Biochemist: The target is a DUF4286 domain-containing protein from Xanthomonadales.

Target sequence: MSAGVVYEVNLDLDAAIADDYRAWLGPHTREILALPGFLEARIHTQLDPPAEPGRVRLSVRYRLDRQESLDAYVRDHAPRMRADAVARFGDRFSATRRVLRED

Starting minibinder: NLSRAEREAIFRREVIIEREALIREAAKINAAIDEATKGGDSALRFRLHERVEDAVEKILRKKVRELREKYLDQ

Co-folded model of the target and the binder:
């Protein structure tokens, strides 16, 4: 039985677009959550360390049933999903990602 | 002699065109990665797909910046 995984997306936003980004992010995460193997998505505002002046930091944590589901997402869906964000917000945000195994 | 609204519409259309072209190219590269790593290391395949994604993001950010400069920063 494969272990569950957490896919963590850490976002650094220009504060000027943060409200628009949050409004877009809700539907975006719900779309991803509908894909095979995604069990839960939670959006967090980072409190500490604080964002740099003029920035907002968010974290989205997706819980998935297994690594294979995440592999399929990255292969089949991530190009479109990531490109949607960049097309809308350009250089006004950045993202870093990491994958964690549930133990 | 274009209005701001007309320039914004062109910008959005051009961004969509660039996005779709990059998604199509990424799909070709990912298919090639799948073939090249067939029967091999699945962790490597995952990392290569991630690198393709990182490249798509970088390229699209550059194209969006250029399009914004062309149509919106006048």
């Amino acid at each position: 039985m494969s272990a569950g995984v957490v896919y963590e997306v850490n976002l650094d936003l220009d504060a000027a677009i943060a409200d628009d980004y949050r409004a877009w992010l809700g539907p975006h995460t719900r779309e991803i959550l509908a894909l095979p193997g995604f069990l839960e998505a939670r959006i967090h505002t980072q409190l500490d360390p604080p964002a740099e002046p003029g920035r907002v930091r968010l974290s989205v944590r997706y819980r998935l049933d297994r690594q294979e589901s995440l592999d399929a997402y990255v292969r089949d869906h991530a190009p479109r999903m990531r490109a949607d964000a960049v097309a809308r917000f350009g250089d006004r945000f950045s993202a870093t990602r990491r994958v964690l195994r549930e133990d | 002699n274009l209005s701001r609204a007309e320039r914004e519409a062109i910008f959005r259309r051009e961004v969509i065109i660039e996005r779709e072209a990059l998604i199509r190219e990424a799909a070709k590269i990912n298919a090639a990665i799948d073939e090249a790593t067939k029967g091999g290391d699945s962790a490597l395949r995952f990392r290569l797909h991630e690198r393709v994604e990182d490249a798509v993001e970088k390229i699209l950010r550059k194209k969006v910046r250029e399009l914004r400069e062309k149509y919106l920063d006048q």

Structural biologist: All structures and binding effects here are computed predictions, not laboratory measurements.

Biochemist: What does R65P do in the binder's second helix?

Structural biologist: R65 forms a salt bridge with target D91. The variant ranks worse and has no reliable bound pose. Proline removes the charge and probably disturbs the helix.

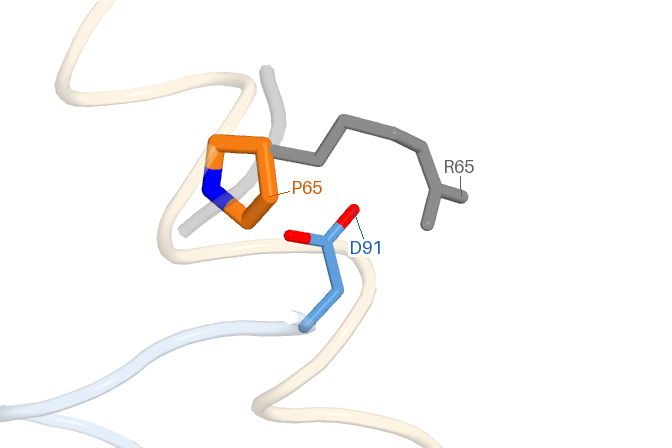
R65P beside target D91, with the old side chain gray, the new one orange and target residues blue. Each close-up shows one of several predicted models, with close polar atoms joined by dashes; the text follows the consensus of the predictions, so the two can differ.

Biochemist: And I23V, in the first helix?

Structural biologist: I23 rests against target R80 and A83. Predicted affinity is essentially unchanged. Valine touches target P79 instead, perhaps an even trade in nonpolar contact.

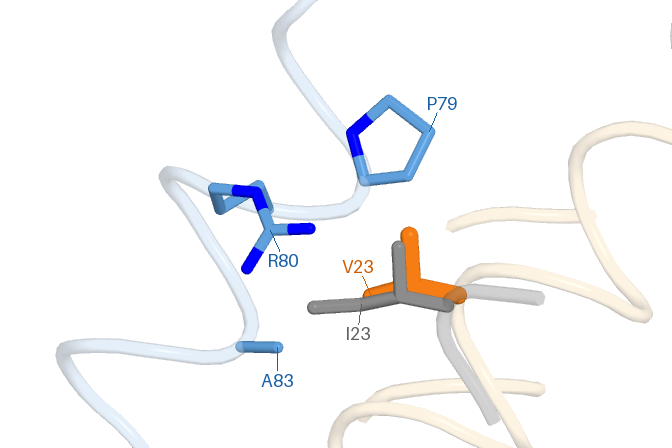
I23V with target P79, R80 and A83.

Biochemist: What about R19K, a turn earlier?

Structural biologist: R19 touches target A83 and pairs with D84. The variant ranks far better and becomes the parent sequence. Lysine keeps both interactions and sits near the like charge of target R80, so the contacts don't explain the gain. Its slimmer tip may fit more easily.

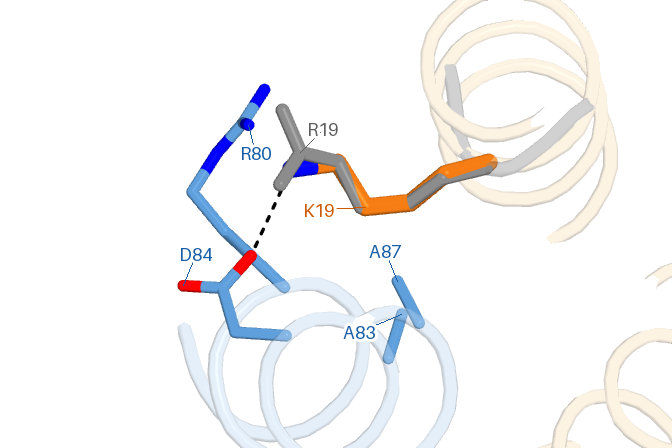
R19K with target R80, A83, D84 and A87.

Biochemist: How does K19A compare?

Structural biologist: K19 holds that salt bridge to target D84, and predicted affinity decreases sharply with the edit. Alanine only grazes target A83, and binder E20 loses its bridge to target R80. A methyl group presumably offers too little reach, and it has no charge.

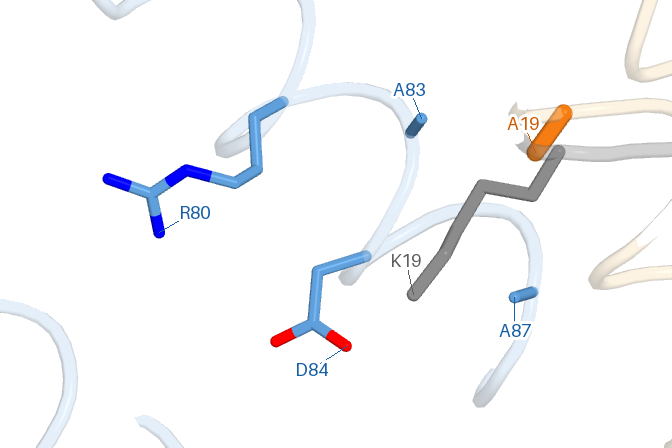
K19A with target R80, A83 and D84.

Biochemist: And an aromatic ring there, K19F?

Structural biologist: This replaces the same lysine against target A83 and D84. It ranks far worse, with no dependable placement on the target. The ring cannot form a salt bridge and may be too bulky.

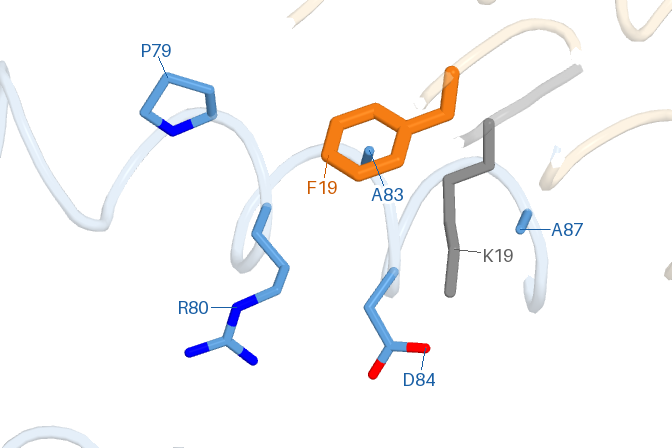
K19F with target P79, R80, A83 and D84.

Biochemist: What happens with E57L in the second helix?

Structural biologist: E57 lies against target R82 and V86 and pairs with R97. The variant comes out behind in the prediction. Leucine touches target R82, A83 and V86, but the salt bridge goes, as do binder R61's hydrogen bonds to the target backbone. Added nonpolar contact apparently cannot replace them.

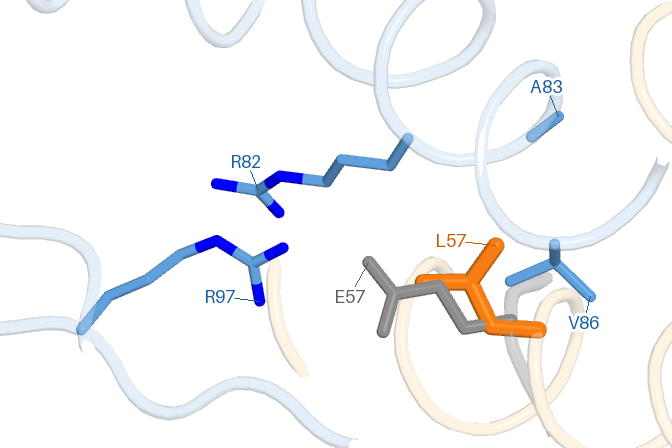
E57L with target R82, A83, V86 and R97.

Biochemist: How does K19Q fare?

Structural biologist: Lysine meets target A83 and the carboxylate of D84. The variant is predicted to bind far more weakly. Glutamine still touches A83 and hydrogen-bonds to D84, suggesting that a neutral donor is a poor substitute for lysine's charge.

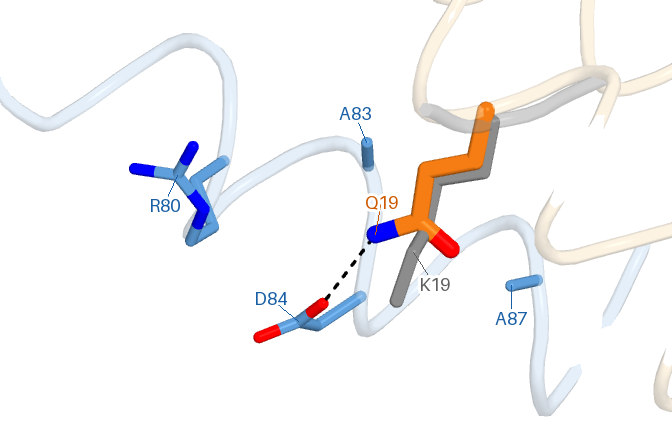
K19Q with target R80, A83 and D84.

Biochemist: What about F46T, early in the second helix?

Structural biologist: F46 covers target L70, D71, V74 and V99. The ranking is about the same, and the parent sequence keeps phenylalanine. Threonine contacts only D71, with a hydrogen bond. Binder E57 takes over from E50 in pairing with target R82, and binder L60 reaches target A87, which may compensate.

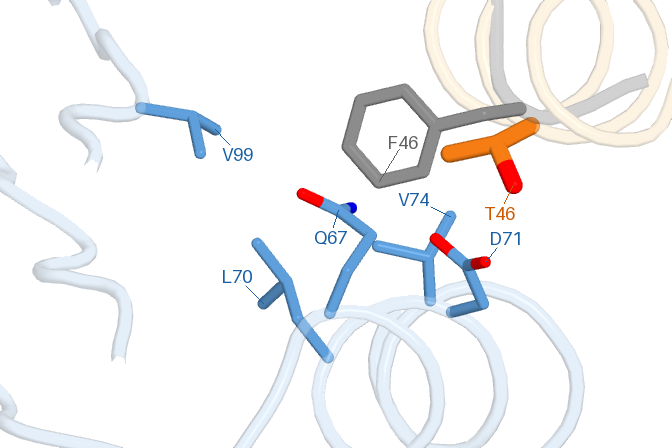
F46T with target L70, D71, V74 and V99.

Biochemist: And L60Q, further along that helix?

Structural biologist: L60 sits against target A83 and V86. Predicted affinity increases, so Q60 joins K19 in the parent sequence. Glutamine keeps both contacts and hydrogen-bonds to the A83 backbone, which leucine's side chain cannot do. Binder E50 also gains a hydrogen bond to target Y7, and binder D54 a salt bridge to target R97. These polar additions may account for the gain.

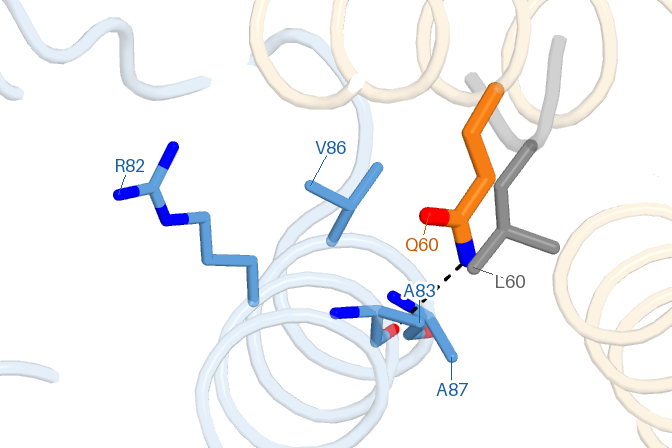
L60Q with target R82, A83, V86 and A87.

Biochemist: What does F46T do with Q60 present?

Structural biologist: Again it removes the ring from target L70, D71, V74 and V99. This time the variant ranks far worse. Threonine scarcely reaches D71, binder E50 loses target Y7, and binder D54 loses its bridges to target R82 and R97. Whether the ring can be spared seems to depend on the surrounding sequence.

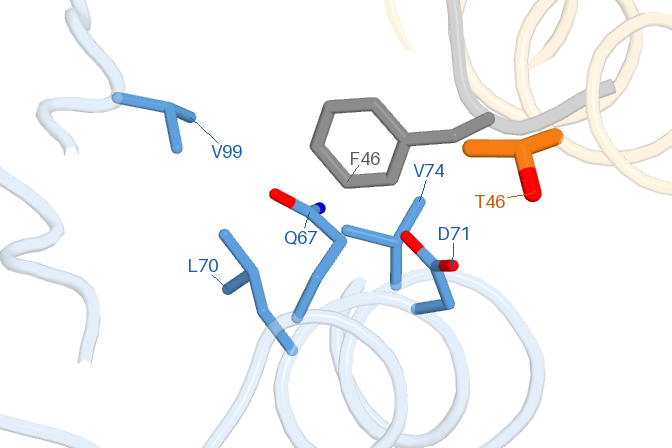
F46T with target Q67, L70, D71, V74 and V99.

Biochemist: And K19A in this parent sequence?

Structural biologist: K19 still touches target A83 and pairs with D84. The variant comes out far behind in the prediction. Alanine hardly meets A83, and binder I23 shifts from target A83 to P79. The missing lysine contacts are again the likely cause.

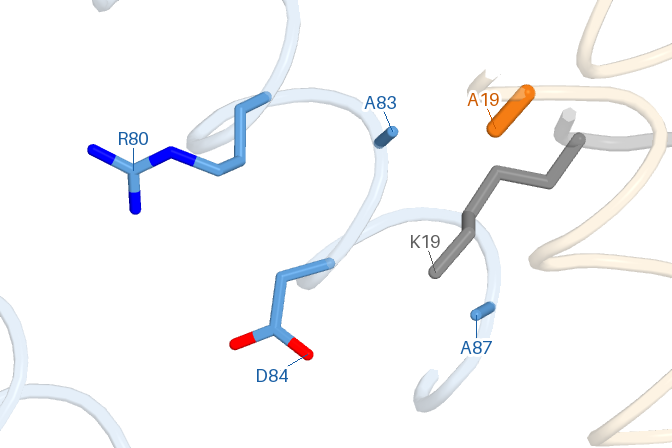
K19A beside target A83, D84 and A87.

Biochemist: What about K19Q here?

Structural biologist: The lysine's partners remain target A83 and D84, and predicted affinity decreases greatly. Glutamine contacts both, with a hydrogen bond replacing the salt bridge. Since arginine also ranks far below lysine, charge and shape probably matter together.

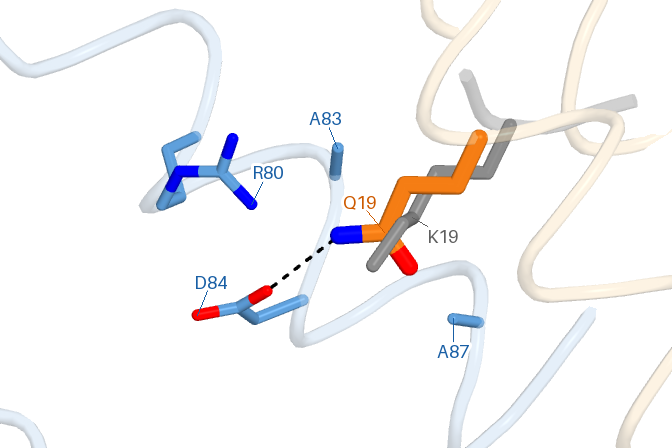
K19Q beside target A83, D84 and A87.

Biochemist: How does V64A, in the second helix, compare?

Structural biologist: V64 leans on G90 in a target loop. The variant ranks far worse, and its pose is too uncertain to read contacts from. Glycine has no side chain, so the binder may need to supply the bulk there.

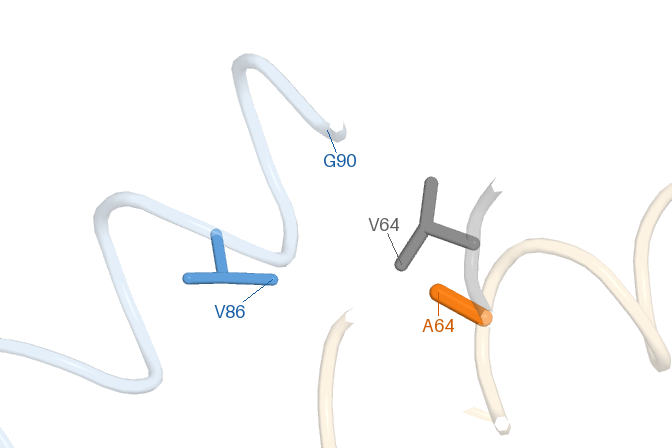
V64A with target V86 and G90.

Biochemist: What does E53A do in the middle of that helix?

Structural biologist: E53 touches target P79 and R82 without forming a salt bridge. The variant is predicted to bind more tightly and becomes the parent sequence. Alanine nestles against target A78, P79 and R82. On the binder's first helix, A26 now reaches target P79, while N30 and D34 engage target R75. The smaller side chain may let that helix settle closer, outweighing the loss of binder E50's contacts with target Y7 and V74 and binder D54's bridge to target R82.

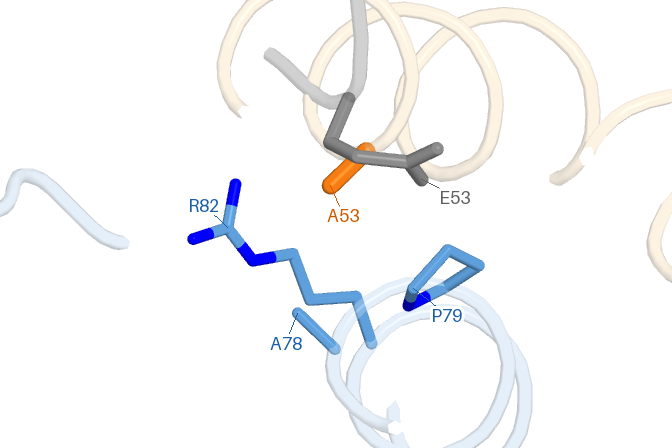
E53A with target A78, P79 and R82.

Biochemist: And R61K, two turns along?

Structural biologist: R61 lies on target V86 and F93 and hydrogen-bonds to the backbone of G90 and F93. The prediction is about level, so arginine stays. Lysine keeps the F93 bond and touches target V86, G90, D91 and F93, apparently doing much the same job.

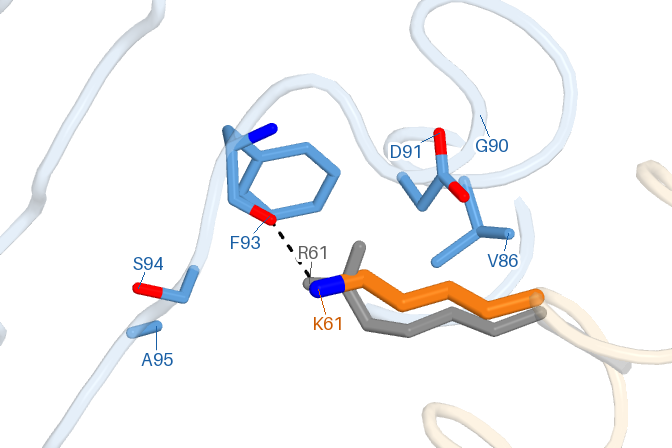
R61K with target V86, G90, D91 and F93.

Biochemist: What about I16E in the first helix?

Structural biologist: I16 has no consistent contact with the target. The variant ranks about the same and is not carried forward. Glutamate just brushes target A87, and binder D34 loses its hold on target R75. Position 16 is probably too peripheral to matter much.

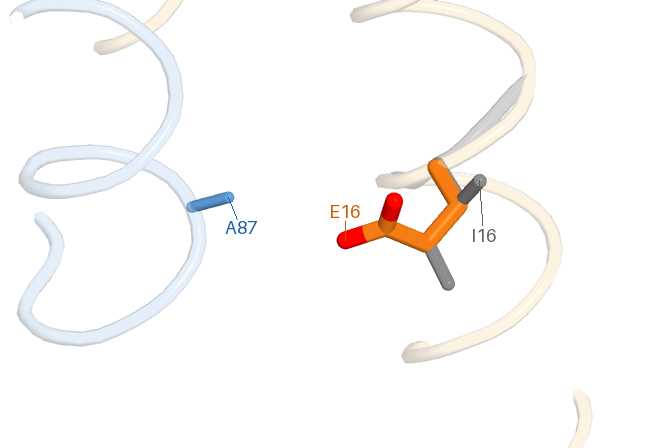
I16E with target A87.

Biochemist: Which sequence ranks best overall?

Structural biologist: R19K+E53A+L60Q, which ranks far better than the start and has a confidently predicted interface.

Its sequence: NLSRAEREAIFRREVIIEKEALIREAAKINAAIDEATKGGDSALRFRLHERVADAVEKIQRKKVRELREKYLDQ

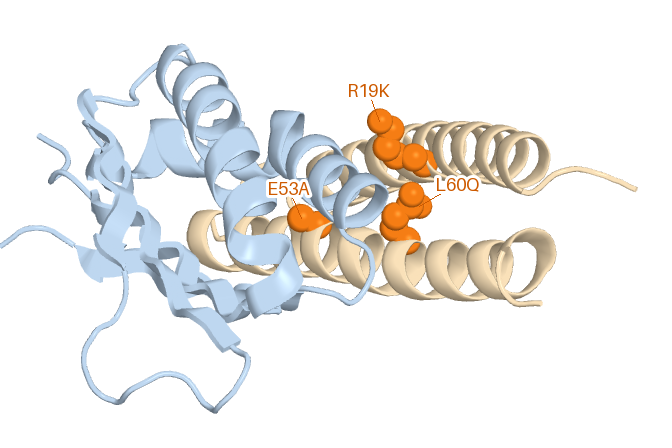
The final complex, with the target pale blue, the binder pale orange and the R19K+E53A+L60Q side chains as orange spheres.

Biochemist: So what does this target want from a binder?

Structural biologist: The predictions favor two helices fitted closely against the target's helical surface from L70 to A87. Binder position 19 prefers lysine opposite target D84, well ahead of arginine, glutamine, alanine or phenylalanine. Position 53 favors a small alanine against target A78 and P79. Position 60 favors glutamine beside target V86, although its backbone hydrogen bond is absent from the final model.

Around these, the predictions favor keeping binder F46 on the nonpolar patch of target L70, V74 and V99, and binder E57 paired with target R97. Binder position 61 suits a long, positive side chain that reaches the target F93 backbone. They argue against leucine at binder position 57, alanine at 64 and proline at 65, where arginine pairs with target D91. Threonine at 46 is also best avoided, since it is tolerated in one parent sequence but very costly in another.